# Fitting a minibinder to an Rrf2 family regulator

How do you cover an oily patch on a protein when it is ringed with positive charge? Nonpolar side chains can shield the patch from water, but the arginines and lysines around it need either to stay wet or to find polar partners. That was the problem posed by our target, an Rrf2 family transcriptional regulator from Planctomycetota. All the structures here were predicted by computer, and all the outcomes were calculated from their interfaces rather than measured.

The target sequence: MKLSRTVAYALQATMQLAVSDSDTPVPCSQIASKGEMPERFLLQVLRSLVNHGVLRSTRGVDGGYMLIRSPEEISLLDVIEAIDGPLDSKLPVTAAPDDVTQVNLQKALQDVTATARQQLESIKISQLITPPTMEVAAEESSSSETHFAAPQHQPVVRPPAHAATRTQSV

The starting minibinder, 65 residues long: SSSSSAIFRAFQRLLRKLKQMLKENGGSEEAEDRAFREFMAFLDEEDVDDEIEEEFIRRFDRLLN

Here is the predicted structure of the unmutated complex.
């Protein structure tokens, strides 16, 4: 599958917004600068993302762009289709609806496209911005705490005064 | 090369068309949106490699300035 430069810019902008402070809109100029993207072209890309329900914009001196929903709720498919249109709209329409071979070919291509759409829909922006090594490093509390070097811990509900342990648990 | 030259000539014709359209409409937001959609349609029809696509994007970006 070939990813267009326009879709690549849209994904880059969406991921920047997912990583940034979600309560503060980011201006187009800042997104373009950080990603080394052509600013006026990116503005058109961002408008398309707003028009298709991926981003929202705010006006004024503190205005800019932000995700319309959390990164767990925005998929690769949402971004790709906001730029290129529905994947199934690019399938050829058979000109011979009584030709069994052409009808069978069109059905096969529709099935392949539906599978691709499902996979792209399942990939959320949050999955792309989470460092993999951070997740591995943080899981030790769930094994609870059977430390290789240390005494033992148990996963029981504890008073708030014992706070910091919560970042672990399985 | 000859096929690259043809694609660049087609792109140059597109840029001249879009420049005239933007000029006639005073660079309005509606005119820019239409120019962007025509540019995207051109990229969709032409199967260019990534380097050529990026060059066309940069030239279109300069047109919007």
């Amino acid at each position: 599958m070939k990813l267009s430069r326009t879709v690549a810019y849209a994904l880059q902008a969406t991921m920047q917004l997912a990583v940034s402070d979600s309560d503060t809109p980011v201006p187009c100029s800042q997104i373009a600068s950080k990603g080394e993207m052509p600013e006026r072209f990116l503005l058109q890309v961002l408008r398309s993302l707003v028009n298709h329900g991926v981003l929202r914009s705010t006006r004024g001196v503190d205005g800019g762009y932000m995700l319309i929903r959390s990164p767990e709720e925005i998929s690769l498919l949402d971004v790709i289709e906001a730029i290129d249109g529905p994947l199934d709209s690019k399938l050829p329409v058979t000109a011979a609806p009584d030709d069994v071979t052409q009808v069978n070919l069109q059905k096969a291509l529709q099935d392949v496209t539906a599978t691709a759409r499902q996979q792209l829909e399942s990939i959320k922006i949050s999955q792309l911005i989470t460092p993999p090594t951070m997740e591995v490093a943080a899981e030790e509390s769930s094994s609870s705490e059977t430390h290789f070097a240390a005494p033992q811990h148990q996963p029981v509900v504890r008073p708030p005064a014992h706070a910091a342990t919560r970042t672990q648990s399985v | 090369s000859s096929s690259s030259s043809a694609i660049f000539r087609a792109f140059q014709r597109l840029l001249r068309k879009l420049k005239q359209m933007l000029k006639e409409n005073g660079g309005s937001e509606e005119a820019e949106d239409r120019a962007f959609r025509e540019f995207m349609a051109f990229l969709d029809e032409e199967d260019v490699d990534d380097e050529i696509e990026e060059e066309f994007i940069r030239r279109f970006d300069r047109l919007l300035n």

Let's get our bearings. In the starting model, the binder's second and third helices lay against the target, with binder residues Phe36, Phe39, Ile57 and Phe60 gathered around target Phe41. Farther out, acidic side chains met the target's Lys2, Arg5, Arg40 and Arg47. Each trial made one substitution in the parent sequence, meaning the best binder up to that point.

## 1. Ile57→Leu

We began in helix 3, where Ile57 rested against target Tyr9 and Phe41. Its isomer leucine gave a much poorer predicted binder, for which no reliable binding arrangement emerged. Since size and greasiness hardly changed, the likely issue was shape: leucine branches one carbon farther from the backbone.

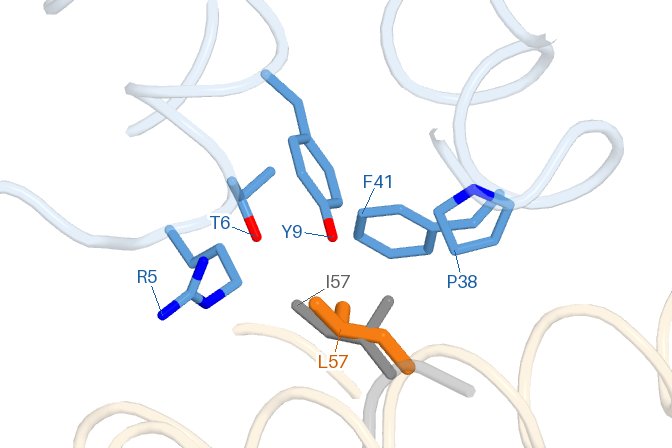
Ile57→Leu, with the old side chain gray, the new one orange, and target residues including Tyr9 and Phe41 blue. These views use one predicted model apiece and draw its polar contacts as dashes; some don't hold up in repeat predictions, and the text doesn't count them.

## 2. Glu29→Thr

Over in helix 2, Glu29 lay along target Arg47 and formed a salt bridge with it. With threonine there, the design was a far poorer predicted binder. Its placement on the target became uncertain, perhaps because a short polar side chain offered Arg47 neither a charge partner nor much surface to lean on.

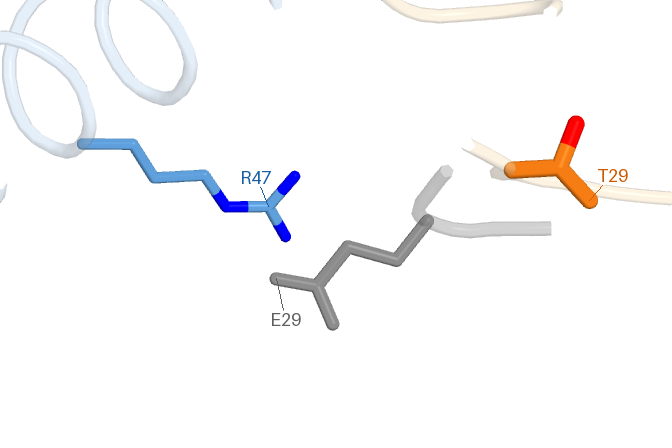
Glu29→Thr beside target Arg47, with the variant overlaid on the parent's pose.

## 3. Glu54→Met

Glu54, in helix 3, only grazed target Arg5. Substituting methionine made a poorer predicted binder, with no dependable model of the complex. So faint a contact explained little, though a polar side chain may have suited the neighborhood of an arginine better.

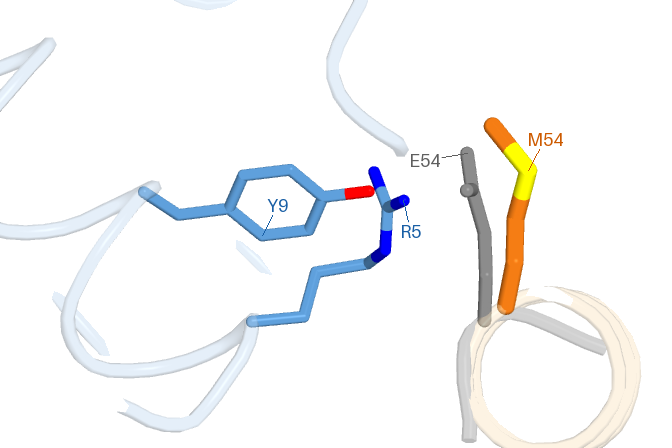
Glu54→Met, shown with target Arg5 and Tyr9.

## 4. Phe36→Val

From helix 2, the ring of Phe36 spanned target Phe41, Gln44 and Val45. The valine variant was a much poorer predicted binder and could not be placed with confidence. Valine is hydrophobic too, but it probably lacked the reach to cover that surface.

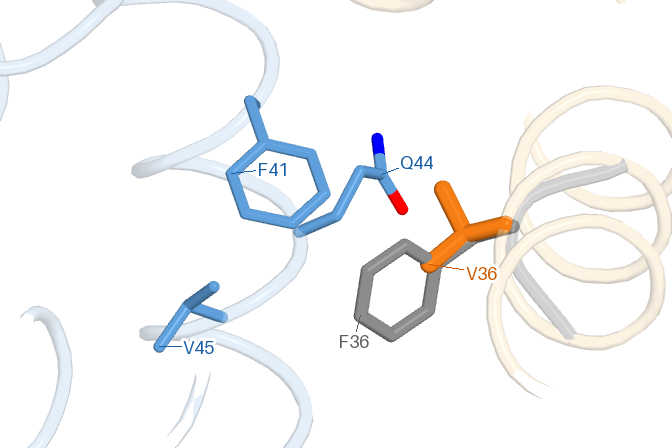
Phe36→Val superimposed on the parent's pose, with target Phe41, Gln44 and Val45.

## 5. Ile57→Phe

What about an aromatic ring in place of Ile57, next to the target's own aromatic Tyr9 and Phe41? The result was a far poorer predicted binder, without a well-defined position on the target. Together with the leucine result, this suggested a space that matched isoleucine's particular shape.

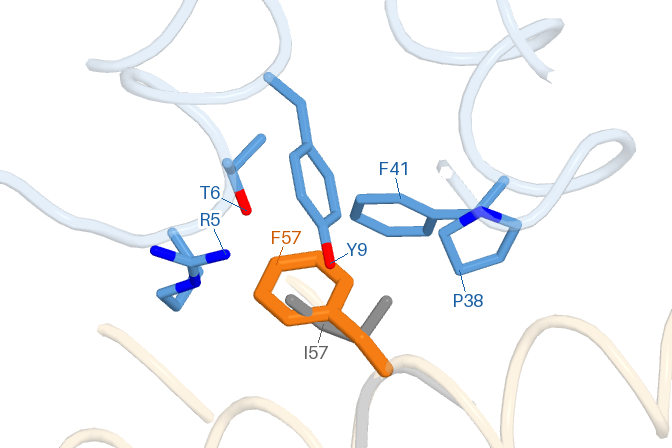
Ile57→Phe laid over the parent's pose, near target Tyr9, Pro38 and Phe41.

## 6. Glu32→Ala

Glu32, in helix 2, made salt bridges to target Arg40 and Arg47. Trimming it to alanine left a much poorer predicted binder. No trustworthy complex emerged, plausibly because these neighboring positive charges had lost the carboxylate they shared.

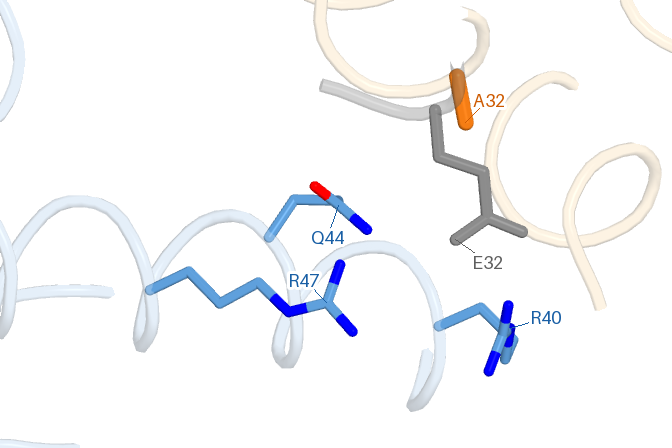
Glu32→Ala overlaid on the parent's pose, with target Arg40, Gln44 and Arg47.

## 7. Met40→Leu

Farther along helix 2, the binder's Met40 pressed against target Thr6. Leucine here produced a much better predicted binder, which became the parent sequence. The new side chain touched that same threonine, so the contacts alone did not explain the gain. Leucine has fewer rotatable bonds than methionine and may have presented a steadier nonpolar surface.

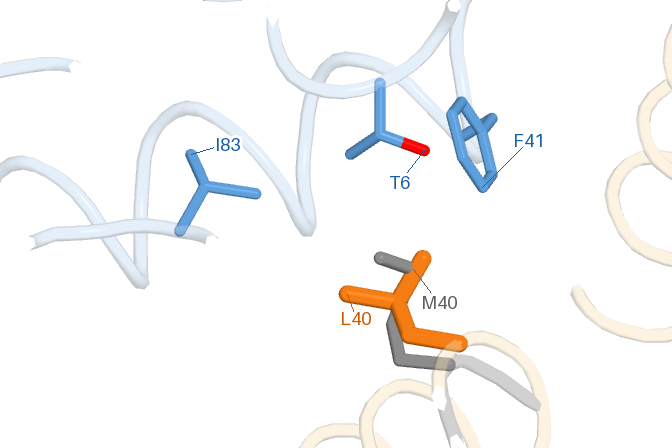
Met40→Leu, shown with target Thr6, Phe41 and Ile83.

## 8. Glu53→Leu

In helix 3, Glu53 leaned on target Arg5 and hydrogen-bonded to its backbone. Exchanging it for leucine gave a far poorer predicted binder whose binding arrangement was unresolved. A hydrocarbon side chain cannot accept a hydrogen bond, so the substitution likely removed an anchor at the start of a target helix.

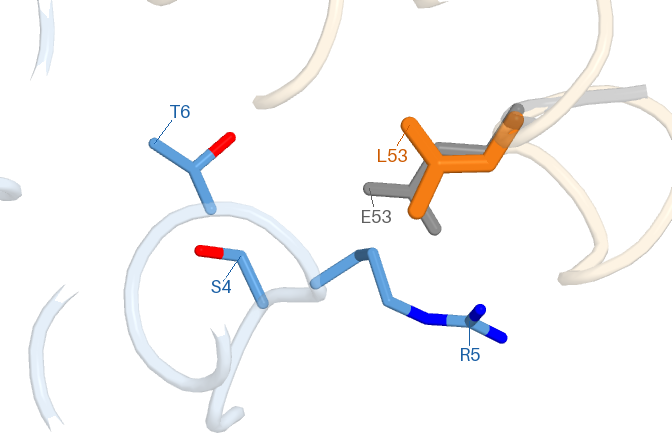
Glu53→Leu alongside target Ser4, Arg5 and Thr6.

## 9. Asp61→Ala

Asp61, also in helix 3, nestled by target Pro38, Arg40 and Phe41, hydrogen-bonding to the backbone of Arg40 and Phe41. The alanine variant was a poorer predicted binder. Alanine only brushed those residues, although binder Leu64 gained a backbone hydrogen bond to target Arg40. A carboxylate suits the exposed amide groups at the start of a helix, and the new bond apparently did not make up for its loss.

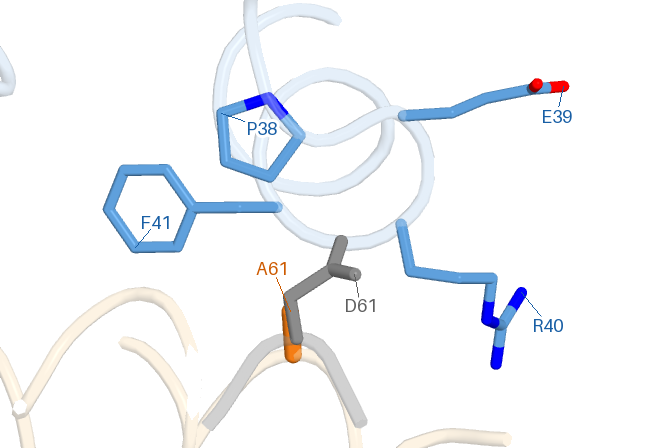
Asp61→Ala, with target Pro38, Glu39, Arg40 and Phe41.

## 10. Glu54→Phe

In this parent sequence, Glu54 lay against target Arg5. Putting phenylalanine there yielded a poorer predicted binder. The ring kept contact with Arg5, and binder Asp50 even gained a salt bridge to it, so the contacts offered no clear explanation. Possibly a large hydrophobic group was unwelcome on this polar edge.

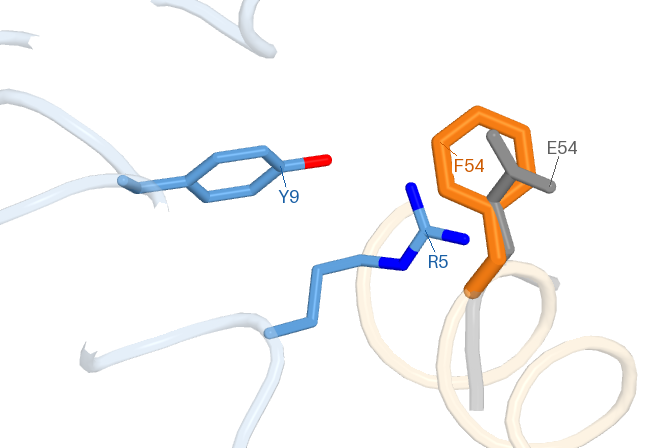
Glu54→Phe next to target Arg5 and Tyr9.

## 11. Asp50→Ile

Early in helix 3, Asp50 made only glancing contact with target Lys2 and Arg5. Isoleucine turned the design into a much poorer predicted binder, with no convincing placement. Those light contacts hardly accounted for so large an effect. The acid may have attracted the basic residues from a distance, or stabilized the beginning of its own helix.

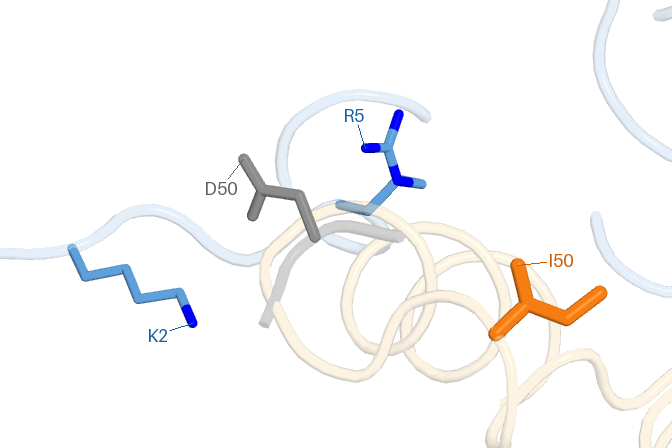
Asp50→Ile superimposed on the parent's pose, near target Lys2 and Arg5.

## 12. Leu64→Glu

At the other end of helix 3, Leu64 sat against target Arg40 and Gln44. With glutamate in its place, we had a poorer predicted binder. The acid touched Arg40 and formed a salt bridge with it, and binder Asp50 gained one to target Arg5, but the packing against Gln44 disappeared. Leucine's nonpolar coverage seemed to be worth more than the added charge pairing.

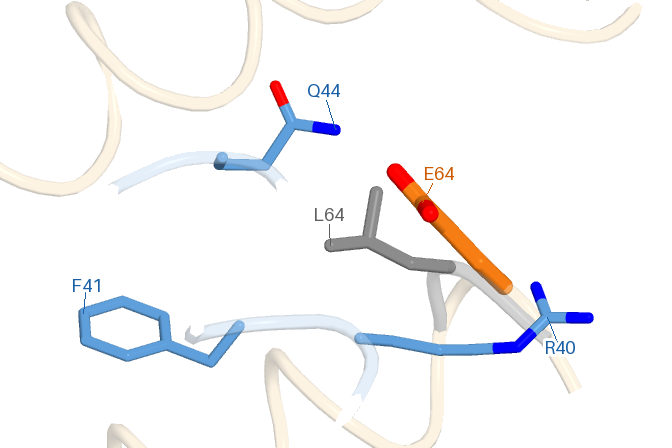
Leu64→Glu, shown with target Arg40, Phe41 and Gln44.

## 13. Leu43→Val

Leu43, in helix 2, had no lasting contact with the target. Shortening it to valine made a much better predicted binder, and the substitution joined Leu40 in the parent sequence.

Valine made no persistent target contact either, but things changed in helix 3. Binder Asp50 settled against target Arg5 and binder Glu53 against target Ser4, while binder Ile57 lost a contact it had been making with Arg5. The effect was presumably indirect, with a smaller side chain letting the binder's helices sit differently.

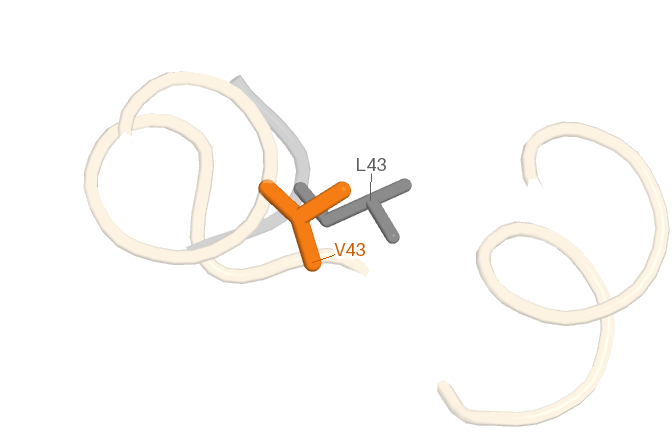
Leu43→Val, with no target residue near enough to be drawn.

## 14. Arg58→Glu

Here the charge was reversed at Arg58, a helix 3 residue with no consistent partner on the target. The variant was about as good a predicted binder as the parent sequence, which we kept. Glutamate found no partner either, while target Arg5 traded its packing with binder Asp50 for Ile57. Extra negative charge apparently did little at a position that did not engage the target.

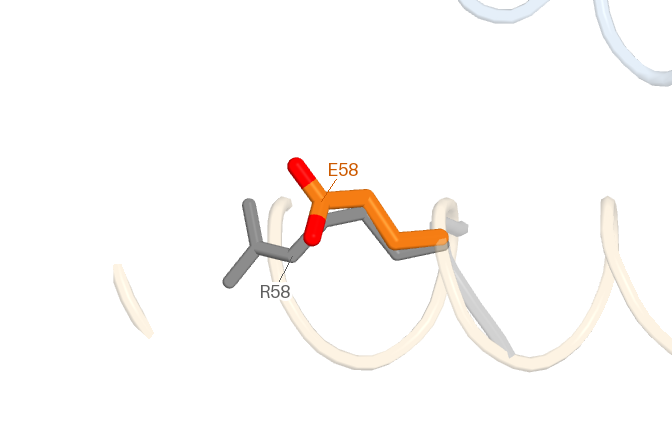
Arg58→Glu, with no target residue within drawing range.

## 15. Glu54→Lys

By now, Glu54 lay against target Arg5, formed a salt bridge with it and hydrogen-bonded to target Tyr9. Lysine gave a far poorer predicted binder. The new side chain held no stable target contact, the binder shifted, and its Asp50 no longer rested on Arg5. Repulsion between lysine and arginine was the likely cause.

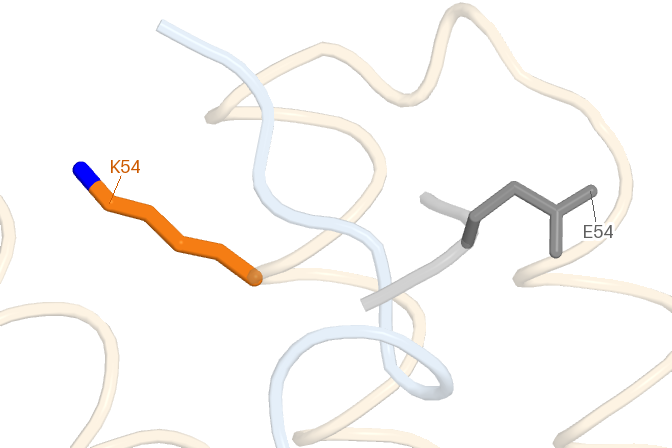
Glu54→Lys, with the parent binder overlaid on the new pose and no target residue close enough to show.

## 16. Glu54→Pro

The same glutamate, partner to target Arg5 and Tyr9, was next replaced by proline. This was a much poorer predicted binder, and its position on the target was unsettled. Proline lacks the amide hydrogen used in helical bonding, so it probably distorted helix 3 as well as removing polar contacts.

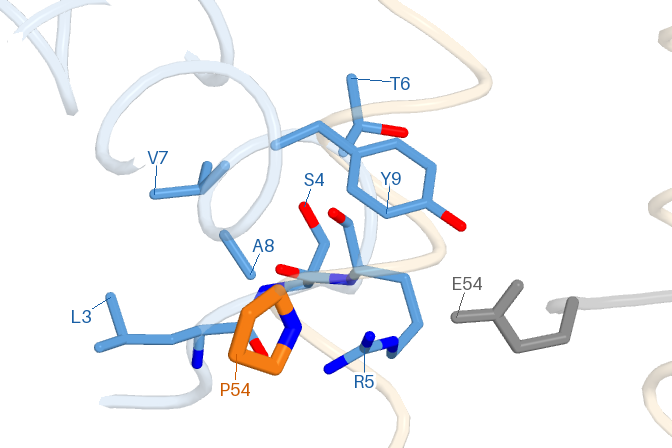
Glu54→Pro laid over the parent's pose, with target Leu3 through Tyr9.

## 17. Glu29→Ile

Back in helix 2, isoleucine replaced Glu29, which still lay along target Arg47 in a salt bridge. The design was a comparable predicted binder, and the substitution was not carried forward. Isoleucine kept the packing without the charge, hinting that contact with the arginine could be enough. Threonine had been tried in an earlier parent sequence, however, so the two were not strictly comparable.

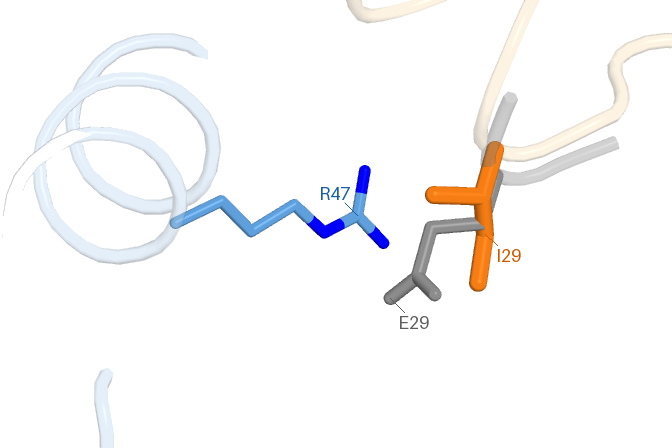
Glu29→Ile beside target Arg47.

## 18. Glu54→Gln

Glutamine, similar in shape but neutral, took the place of Glu54 beside target Arg5 and Tyr9. It made neither a clearly better nor a clearly poorer predicted binder, so the parent sequence stood.

Gln54 still touched Arg5, but without the salt bridge or the hydrogen bond to Tyr9. Binder Asp50 exchanged its packing on Arg5 for a salt bridge, and binder Ile57 regained contact with that arginine. A neutral polar residue thus seemed sufficient, perhaps because a neighbor took over the charge pairing.

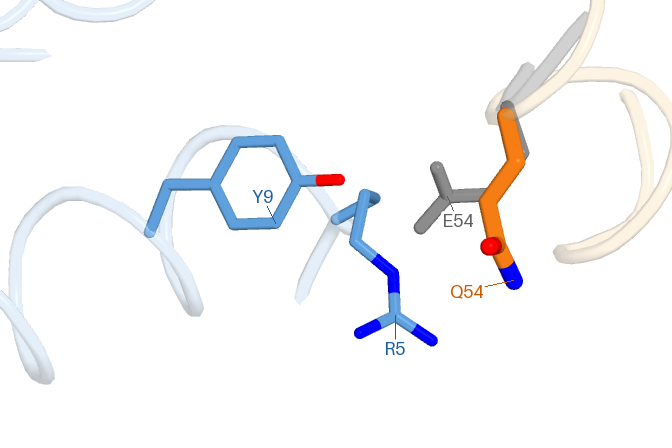
Glu54→Gln, shown with target Arg5 and Tyr9.

## 19. Asp50→Glu

Asp50, resting on target Arg5, was lengthened by one carbon to glutamate. As a predicted binder the variant was roughly level with the parent sequence, and it was not adopted. Glu50 kept the contact and added a salt bridge, while binder Glu54 stopped packing against Arg5. The gain and loss may have cancelled.

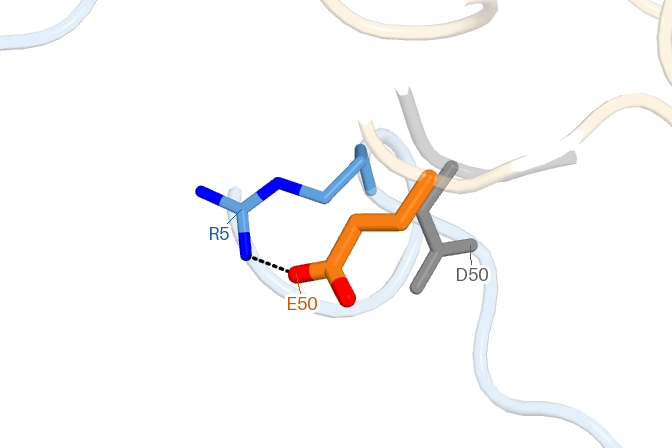
Asp50→Glu next to target Arg5.

## What this target asked of a binder

The best design overall carried Met40→Leu and Leu43→Val. It was a much better predicted binder than the starting design, and its interface was modelled with confidence.

Its sequence: SSSSSAIFRAFQRLLRKLKQMLKENGGSEEAEDRAFREFLAFVDEEDVDDEIEEEFIRRFDRLLN

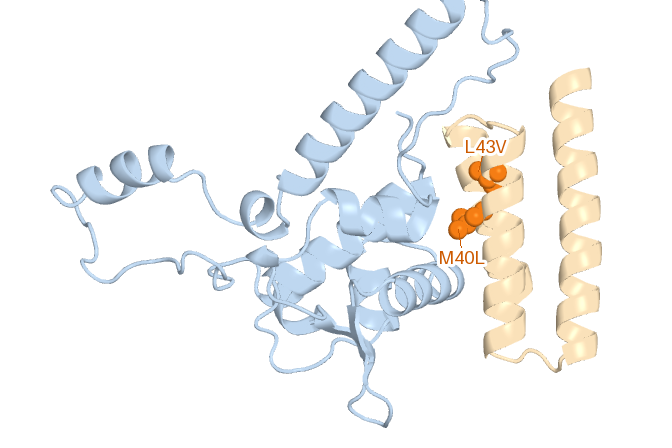
The whole final complex, with the target pale blue, the binder pale orange, and the side chains from Met40→Leu and Leu43→Val as orange spheres.

So what should you take home? At the center, the predictions favored closely fitted hydrophobic groups around target Phe41: a large ring at binder position 36 and isoleucine at 57, alongside Phe39 and Phe60, which were never varied. They also favored leucine at binder position 40, against target Thr6, and valine at 43, out of direct contact.

Around the rim, they favored acids with specific partners. Binder Glu32 paired with target Arg40 and Arg47, binder Glu53 met the backbone of target Arg5 and Thr6, and binder Asp61 met that of target Arg40 and Phe41. Near target Arg5 there was some latitude, with either acid serving at binder position 50 and glutamate or glutamine at 54. The arginines also offered surfaces for packing, since isoleucine matched glutamate at binder position 29 and leucine outdid it at 64.

The predictions argued against shrinking binder residues 29, 32, 36 or 61, reshaping 57, placing hydrophobic groups at 50, 53 or 54, and putting positive charge or proline at 54. What they favored was a snug nonpolar center on intact helices, bordered by carboxylates within reach of the target's arginines and exposed backbone.